The starting design is a 90-residue helical minibinder aimed at a DUF4258 domain-containing protein from Propionibacteriales. Every structure here is modelled, and every effect on binding is a computed judgement of the interface, not a measurement.

Target sequence: MRLIIRGHALQRMRERHVTREDVENALRGRWLTLPERQNGIQYEGPGLDGRTLKVWLLPPGYVNEDTTMVLKSVAWKDEEGT

Starting design: SLSEEEERNFRLMEAIMEAFAAAAKNGSKDERIETIVEAVDIAYDEAGLSDKLIARLVKRELKKISLSVSDLEIYYDDDFIDELKKEMSQ

The two are predicted to dock like this:
């Protein structure tokens, strides 16, 4: 999985205590929570400790193992966020 | 209050963003947006600036190159966009 993490997204990971391994695990076990949109694709999946992580990618925003993907942002899902 | 290092890095980023904006002044809308995005990456990664300081830099550039906050929404999360909106209202 080729995932670029820098700039804004890297800062969010630092602030929210998310590791690259959390993001990769969440993307491997992912489910889609919204219709596909350039800016609105929200993946959800388990981090390493089992908490649900929300993951956004920069456009085109699809998970594709054949291309390089760029992380937009991450956030741990609140229990009330369903 | 900014530390001496933060203030120095902020002034460096002001100069960098001004140079990027000048280079893209006659460019397409996409080229002008890319200029901001590249500078913001540097501001986070090399200059270590906070959302607030970066939003202040971006506000100044949006005014100079006739872009709006909505042009940046695809690149940044809601927390950053909220901070930028706050800066634009000041």
């Amino acid at each position: 999985m080729r995932l670029i993490i820098r700039g804004h997204a890297l800062q969010r990971m630092r602030e929210r205590h998310v590791t690259r391994e959390d993001v990769e695990n969440a993307l491997r076990g992912r489910w889609l929570t919204l219709p596909e949109r350039q800016n609105g694709i929200q993946y959800e999946g388990p981090g390493l400790d089992g908490r649900t992580l929300k993951v956004w990618l920069l456009p085109p925003g699809y998970v594709n193992e054949d291309t390089t993907m760029v992380l937009k942002s991450v956030a741990w899902k609140d229990e009330e966020g369903t | 209050s900014l530390s001496e290092e933060e203030e120095r890095n902020f002034r460096l980023m002001e100069a960098i963003m001004e140079a990027f904006a000048a280079a893209a002044k006659n460019g397409s809308k996409d080229e002008r947006i890319e200029t901001i995005v590249e500078a913001v990456d540097i501001a986070y990664d090399e200059a270590g600036l906070s959302d607030k300081l970066i939003a202040r830099l971006v506000k100044r550039e949006l005014k100079k190159i006739s872009l709006s906050v909505s042009d940046l929404e695809i690149y940044y999360d809601d927390d950053f966009i909220d901070e930028l909106k706050k800066e634009m209202s000041q």

The binder lies against an arginine-rich target helix. From the binder's second helix, D41 forms a salt bridge with target R6, D45 hydrogen-bonds to the backbone of target G7, and Y44 covers target G7, H8 and Q11, hydrogen-bonding to H8. In the third helix, binder D51 pairs with target R12, close to the like charge of target E15.

Further along, the backbones of binder E73 and I74 hydrogen-bond to K72 on a target strand, and I74 rests against target N39 and P59. In the following loop, binder Y76 leans on target H8, while D77 hydrogen-bonds to target H8 and S73 and pairs with target R12 and R16. Binder D79 also pairs with that R16.

## Variant 1: positions 44 and 79

My read on Y44->N/D79->P is a large predicted loss in affinity against the starting design, our first running best. The smaller N44 reaches target R14 through a backbone hydrogen bond but lets go of target H8. Proline has no charge to pair with target R16, and binder E73 loses its bond to target K72. A new bond from binder D51 to target Q11 apparently cannot compensate.

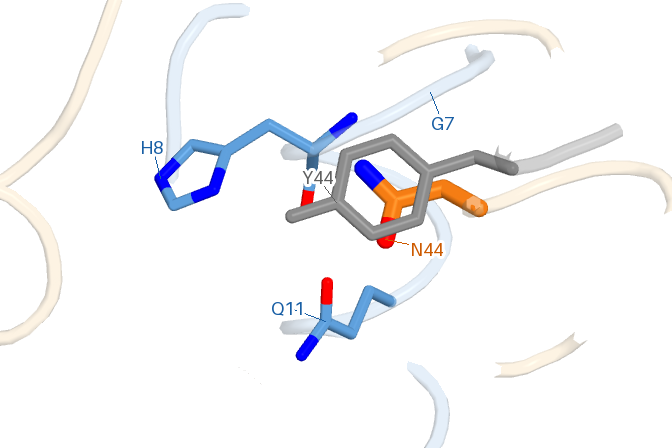
Y44->N beside target G7, H8 and Q11, with the old side chain gray, the new one orange and target residues blue. Dashes in these pictures mark polar contacts in a single prediction; the text goes by what most predictions agree on, which may be fewer bonds.

## Variant 2: positions 44 and 77

With Y44->W/D77->S in place, the target is predicted to be engaged far worse than by the running best. The variant has no reliable placement, so we can reason only from the old contacts. Serine lacks the charge that binder D77 offers target R12 and R16, and tryptophan may be too bulky beside target G7.

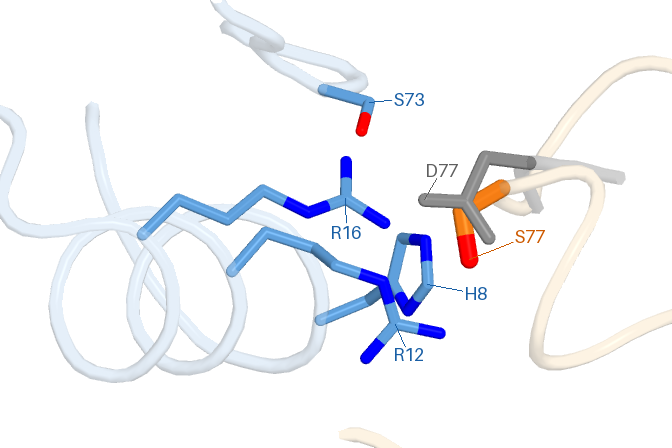
D77->S laid onto the earlier pose, with target H8, R12, R16 and S73.

## Variant 3: positions 51 and 80

What D51->N/F80->Q does to predicted binding is reduce it sharply, leaving the docking uncertain. Asparagine keeps the shape of binder D51 but cannot form its salt bridge with target R12. Binder F80 only grazes target H8 and R12, though its ring might support the binder's own fold.

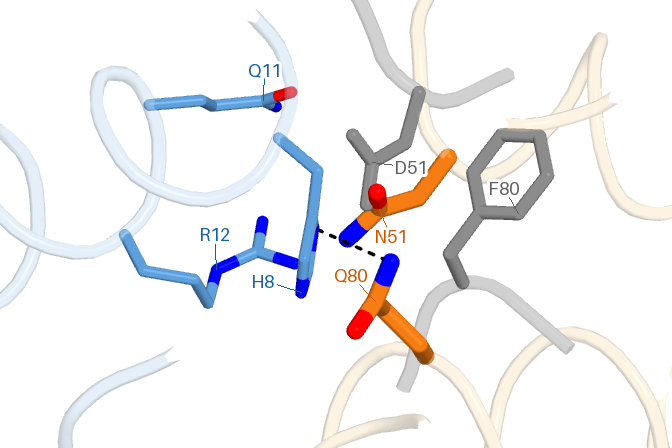
D51->N/F80->Q near target H8, Q11 and R12.

## Variant 4: positions 44 and 51

Following Y44->L/D51->W, the complex shows badly impaired binding in the prediction, and no dependable arrangement emerges. Leucine lacks the flat ring that covers target G7, H8 and Q11, while tryptophan puts a large neutral group where an acid meets target R12.

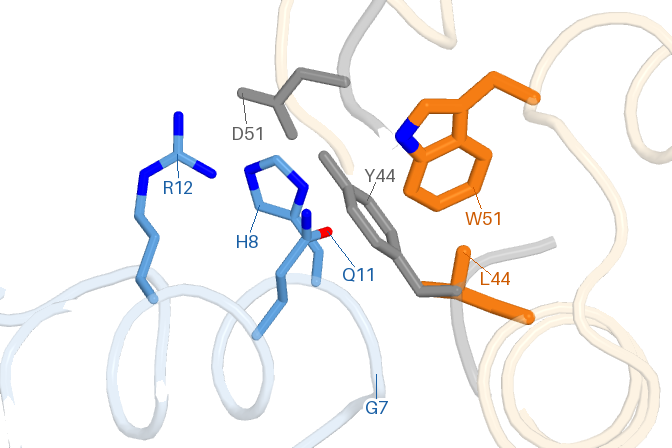
Y44->L/D51->W with target G7, H8, Q11 and R12.

## Variant 5: positions 44 and 51

I read Y44->M/D51->H as another steep fall in predicted affinity, again without a trustworthy binding mode. Flexible methionine may be a poor stand-in for a rigid ring against target H8, and histidine offers target R12 no negative charge.

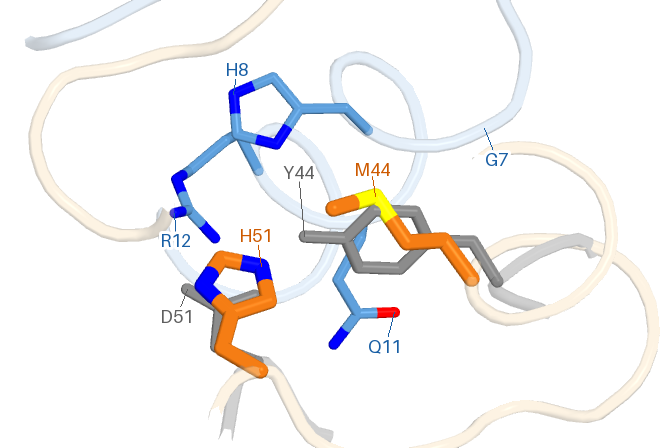
Y44->M/D51->H laid onto the earlier pose, with target G7, H8, Q11 and R12.

## Variant 6: positions 51 and 73

With D51->M/E73->G, modelled engagement is much poorer than for the running best, and the binder's position is unresolved. Methionine removes the acid facing target R12. Binder E73 bonds to target K72 through its backbone, which glycine retains, but glycine may loosen the helix presenting that backbone.

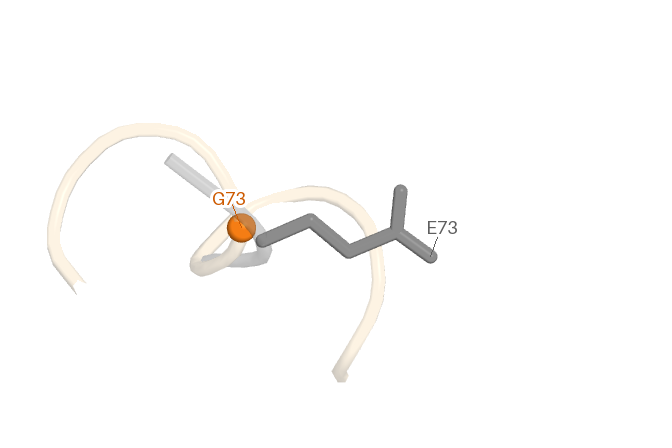
E73->G laid onto the earlier pose, with no target residue close enough to be drawn.

## Variant 7: positions 51 and 79

The predicted effect of D51->F/D79->T is to weaken binding greatly. No convincing pose remains to inspect. Both mutations remove acids that pair with target arginines, R12 and R16 respectively, so lost charge complementarity is a plausible cause.

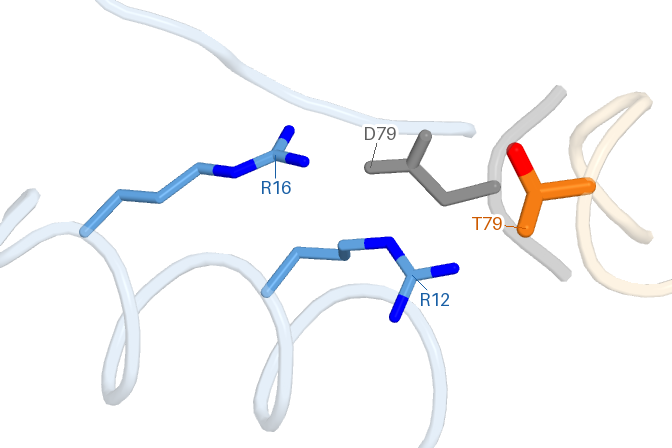
D79->T near target R12 and R16.

## Variant 8: positions 51 and 77

Following D51->N/D77->E, computed binding is severely impaired. Binder N51 trades the salt bridge with target R12 for a hydrogen bond to target E15. The longer E77 still reaches target R12 and R16 and now touches target W56, but loses the backbone bond to target H8. The pose shifts, and the bonds from binder Y44 to target H8 and binder E73 to target K72 disappear. Keeping the charge at 77 is evidently not enough here.

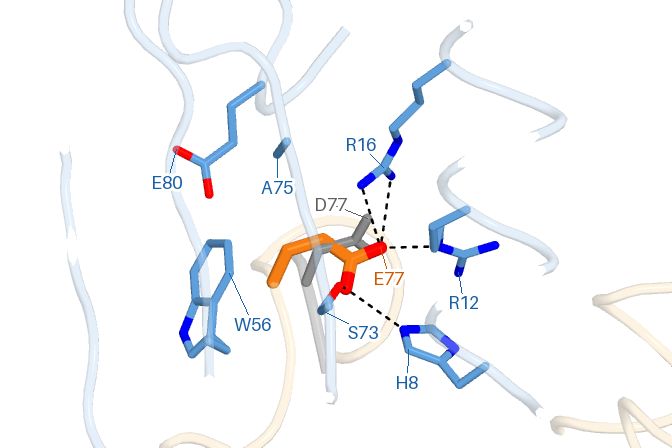
D77->E with the old binder laid onto the new pose, near target H8, R12, R16, W56 and S73.

## Variant 9: positions 44 and 45

My read on Y44->F/D45->G is a predicted gain in affinity. Phenylalanine still covers target G7, H8 and Q11, so the tyrosine hydroxyl's bond looks dispensable. G45 gives up the aspartate's bond to target G7, but its backbone bonds to target R14, and the backbone of binder L49 now bonds to target Q11. Glycine may allow a closer approach, though neither mutation is tested alone. Both carry forward into the new running best.

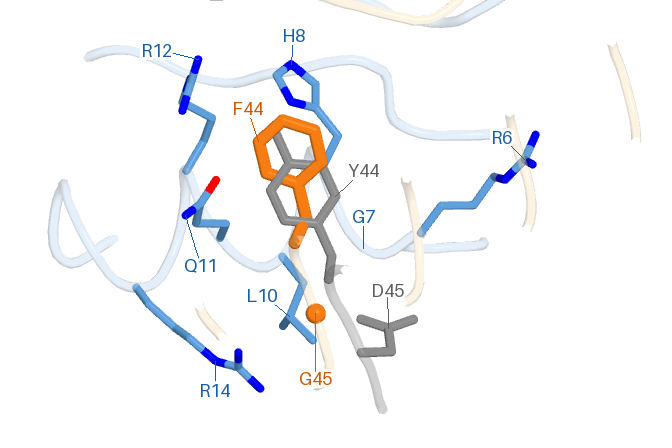
Y44->F/D45->G against target G7, H8, Q11, R12 and R14.

## Variant 10: positions 44 and 51

With F44->N/D51->N in place, the target is expected to be held far less well than by the running best, and the binder finds no clear seat. The ring over target H8 and the charge facing target R12 go together, so their costs cannot be separated.

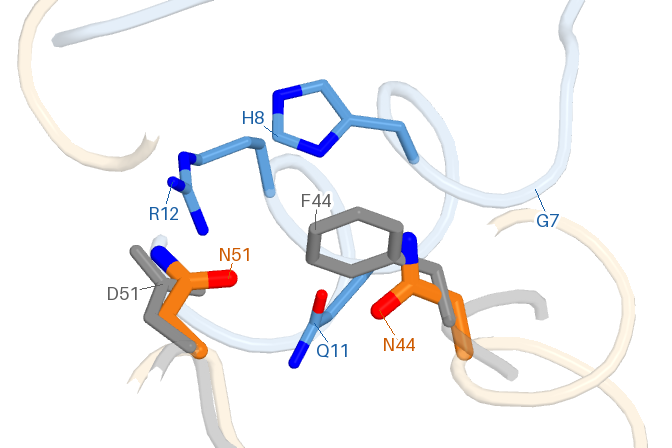
F44->N/D51->N with target G7, H8, Q11 and R12.

## Variant 11: positions 74 and 75

What I74->A/Y75->D does to predicted binding is essentially nothing. In the running best, binder I74 only brushes the target around N39 and P59; A74 settles against target Q38. Binder residue 75 skims target R6, H8, L58 and K72 as either tyrosine or aspartate. Such light contacts may explain the tolerance. Neither mutation is kept.

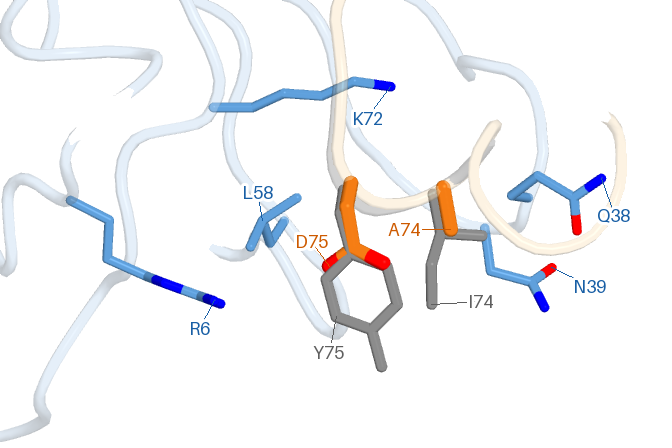
I74->A/Y75->D near target R6, Q38, N39, L58 and K72.

## Variant 12: positions 44 and 76

Following F44->T/Y76->W, the modelled complex binds much more weakly. T44 hydrogen-bonds to the backbone of target G7 and H8 but lies against only Q11. W76 keeps contact with target H8 and adds a backbone bond to target K72. The new bonds seem not to make up for the lost ring at 44, although tryptophan's bulk could also contribute.

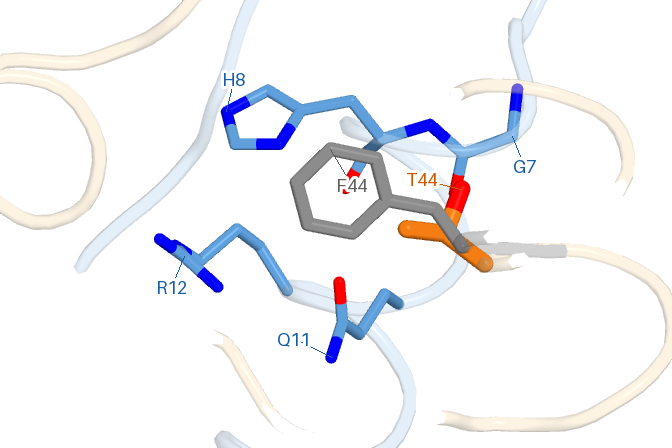
F44->T beside target G7, H8, Q11 and R12.

## Variant 13: positions 50 and 75

I read S50->Q/Y75->E as a large loss of predicted affinity, with no credible docking. Binder S50 only grazes target Q11, and position 75 has already accepted an acid, so the contacts do not explain this result.

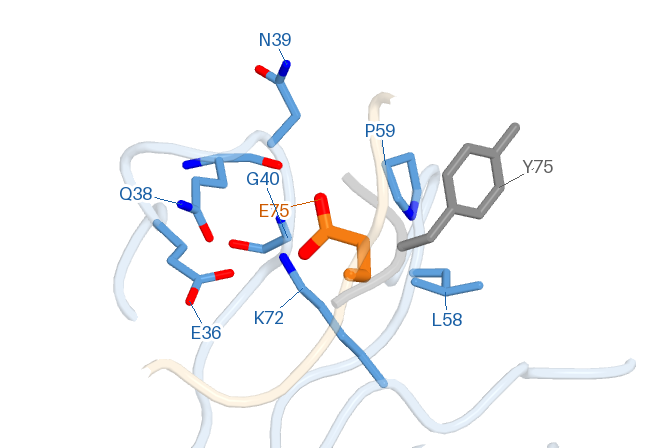
Y75->E laid onto the earlier pose, near target Q38, N39, L58, P59 and K72.

## Variant 14: positions 76 and 78

With Y76->R/D78->V, predicted engagement falls far below the running best. R76 still touches target H8 and gains a backbone bond to target K72, but brings positive charge to a basic surface. V78 drops the salt bridge that D78 makes with target R37 in the running best. Binder I74 gains contact with target Q38, yet the backbone bonds from binder L49 to target Q11 and binder D77 to target H8 vanish, suggesting a wider disturbance.

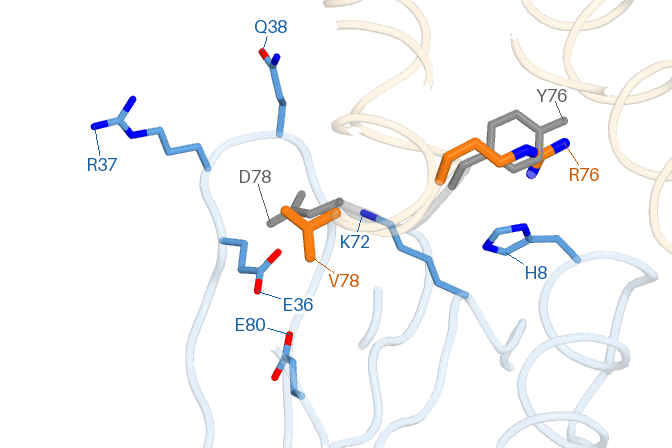
Y76->R/D78->V near target H8, R37, Q38 and K72.

## Variant 15: positions 74 and 76

What I74->M/Y76->F does to computed binding is improve it. M74 rests on target P59, which isoleucine only brushed. F76 keeps a ring against target H8 without the hydroxyl, and binder D41 gains a hydrogen bond to that histidine's backbone. Snugger nonpolar contact may be responsible. This pair enters the running best.

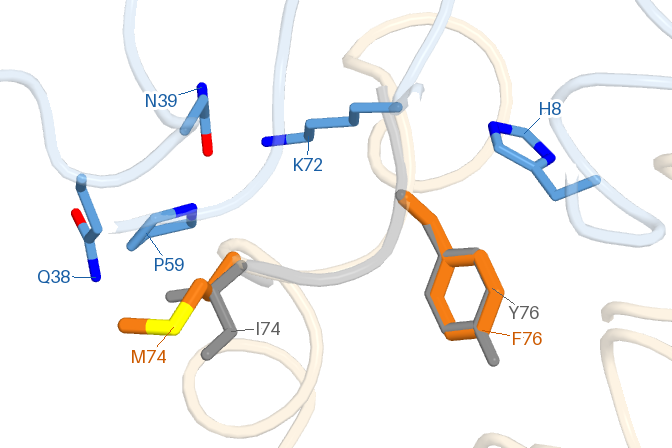
I74->M/Y76->F with target H8, Q38, N39, P59 and K72.

## Variant 16: positions 41 and 44

Following D41->Y/F44->N, predicted binding drops heavily. Y41 lies against target R6 and H8 but makes neither the salt bridge nor the hydrogen bond of the aspartate. N44 loses contact with target Q11, and binder G45 loses its bond to target R14. Binder E38 takes over pairing with target R6, apparently an inadequate replacement.

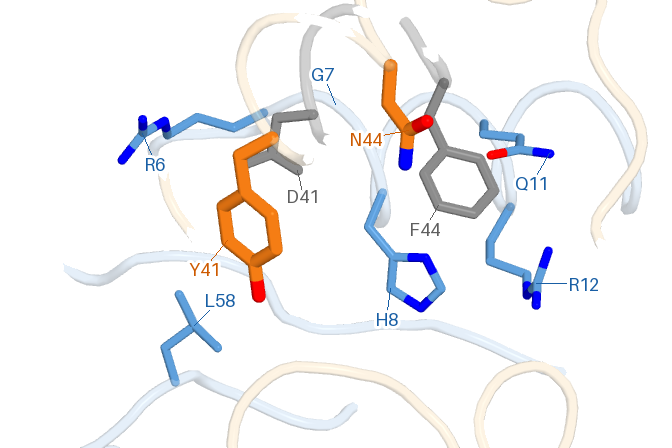
D41->Y/F44->N near target R6, G7, H8 and Q11.

## Variant 17: positions 77 and 78

My read on D77->E/D78->G is a major predicted loss in affinity. E77 keeps the salt bridges to target R12 and R16, but its side chain no longer bonds to target H8. Binder D78 by now only skims target R37 and N39, so glycine removes little contact. The extra length at 77 may fit poorly, or glycine may destabilize the binder's last helix.

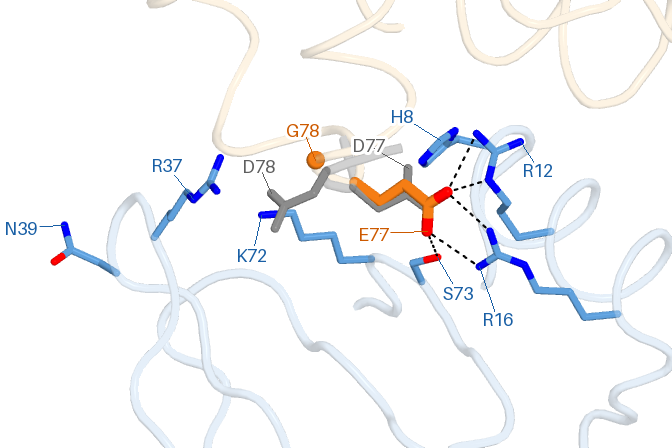
D77->E/D78->G with target H8, R12, R16, R37, N39 and S73.

## Variant 18: positions 74 and 78

With M74->I/D78->K in place, the target is predicted to be engaged better than by the running best. The restored isoleucine stays on target P59 and adds a backbone bond to target K72. K78 makes no lasting contact, and binder D77 rests less closely against target R12, so the contacts explain the gain only partly. Both mutations are kept.

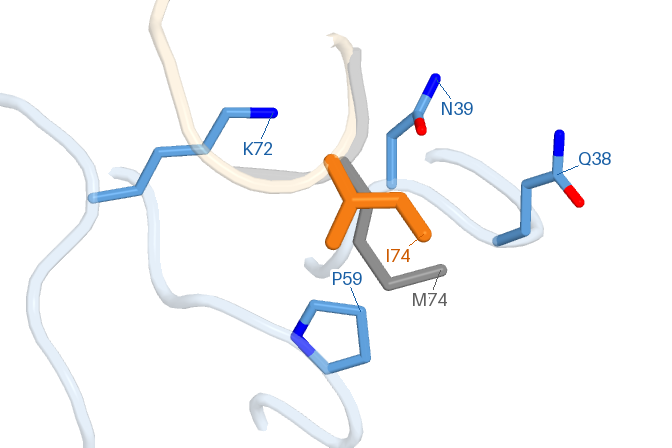
M74->I near target Q38, N39, P59 and K72.

## The final design and what the target wants

Variant 18 is the best design overall. It differs from the start by Y44->F/D45->G/Y76->F/D78->K, and is predicted to bind far better, with a confidently modelled interface.

Final design: SLSEEEERNFRLMEAIMEAFAAAAKNGSKDERIETIVEAVDIAFGEAGLSDKLIARLVKRELKKISLSVSDLEIYFDKDFIDELKKEMSQ

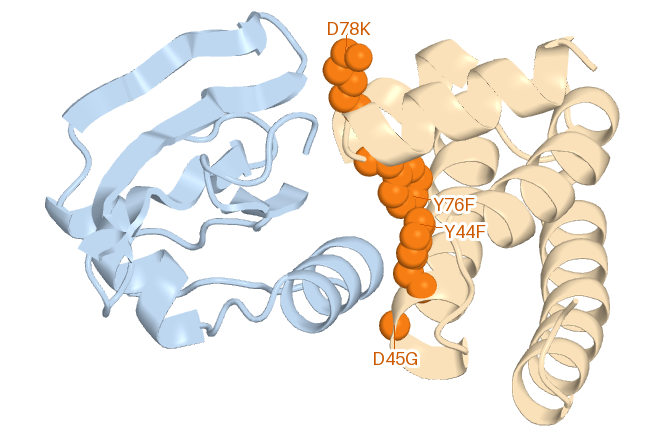
The final complex, with the target pale blue, the binder pale orange and side chains that differ from the start as orange spheres.

The predictions favor a binder that surrounds target H8 and meets the nearby arginines with acids. Because mutations come in pairs, each positional preference is an inference. Aspartates are favored at binder 41 for target R6, at 51 for R12, at 77 for R12, H8 and S73, and at 79 for R16. Phenylalanines suit binder 44 and 76, both against target H8. Glycine at binder 45 accompanies a backbone bond to target R14, while the backbone at 73 and 74 holds target K72. Binder 74 accepts several nonpolar side chains, and 78 need not be acidic.

The predictions argue against replacing those interface aspartates, even with glutamate at 77 or asparagine at 51, where every substitution belongs to a much poorer variant despite the nearby target E15. They also disfavor non-aromatic residues at 44, tryptophan at 44 or 76, and arginine at 76.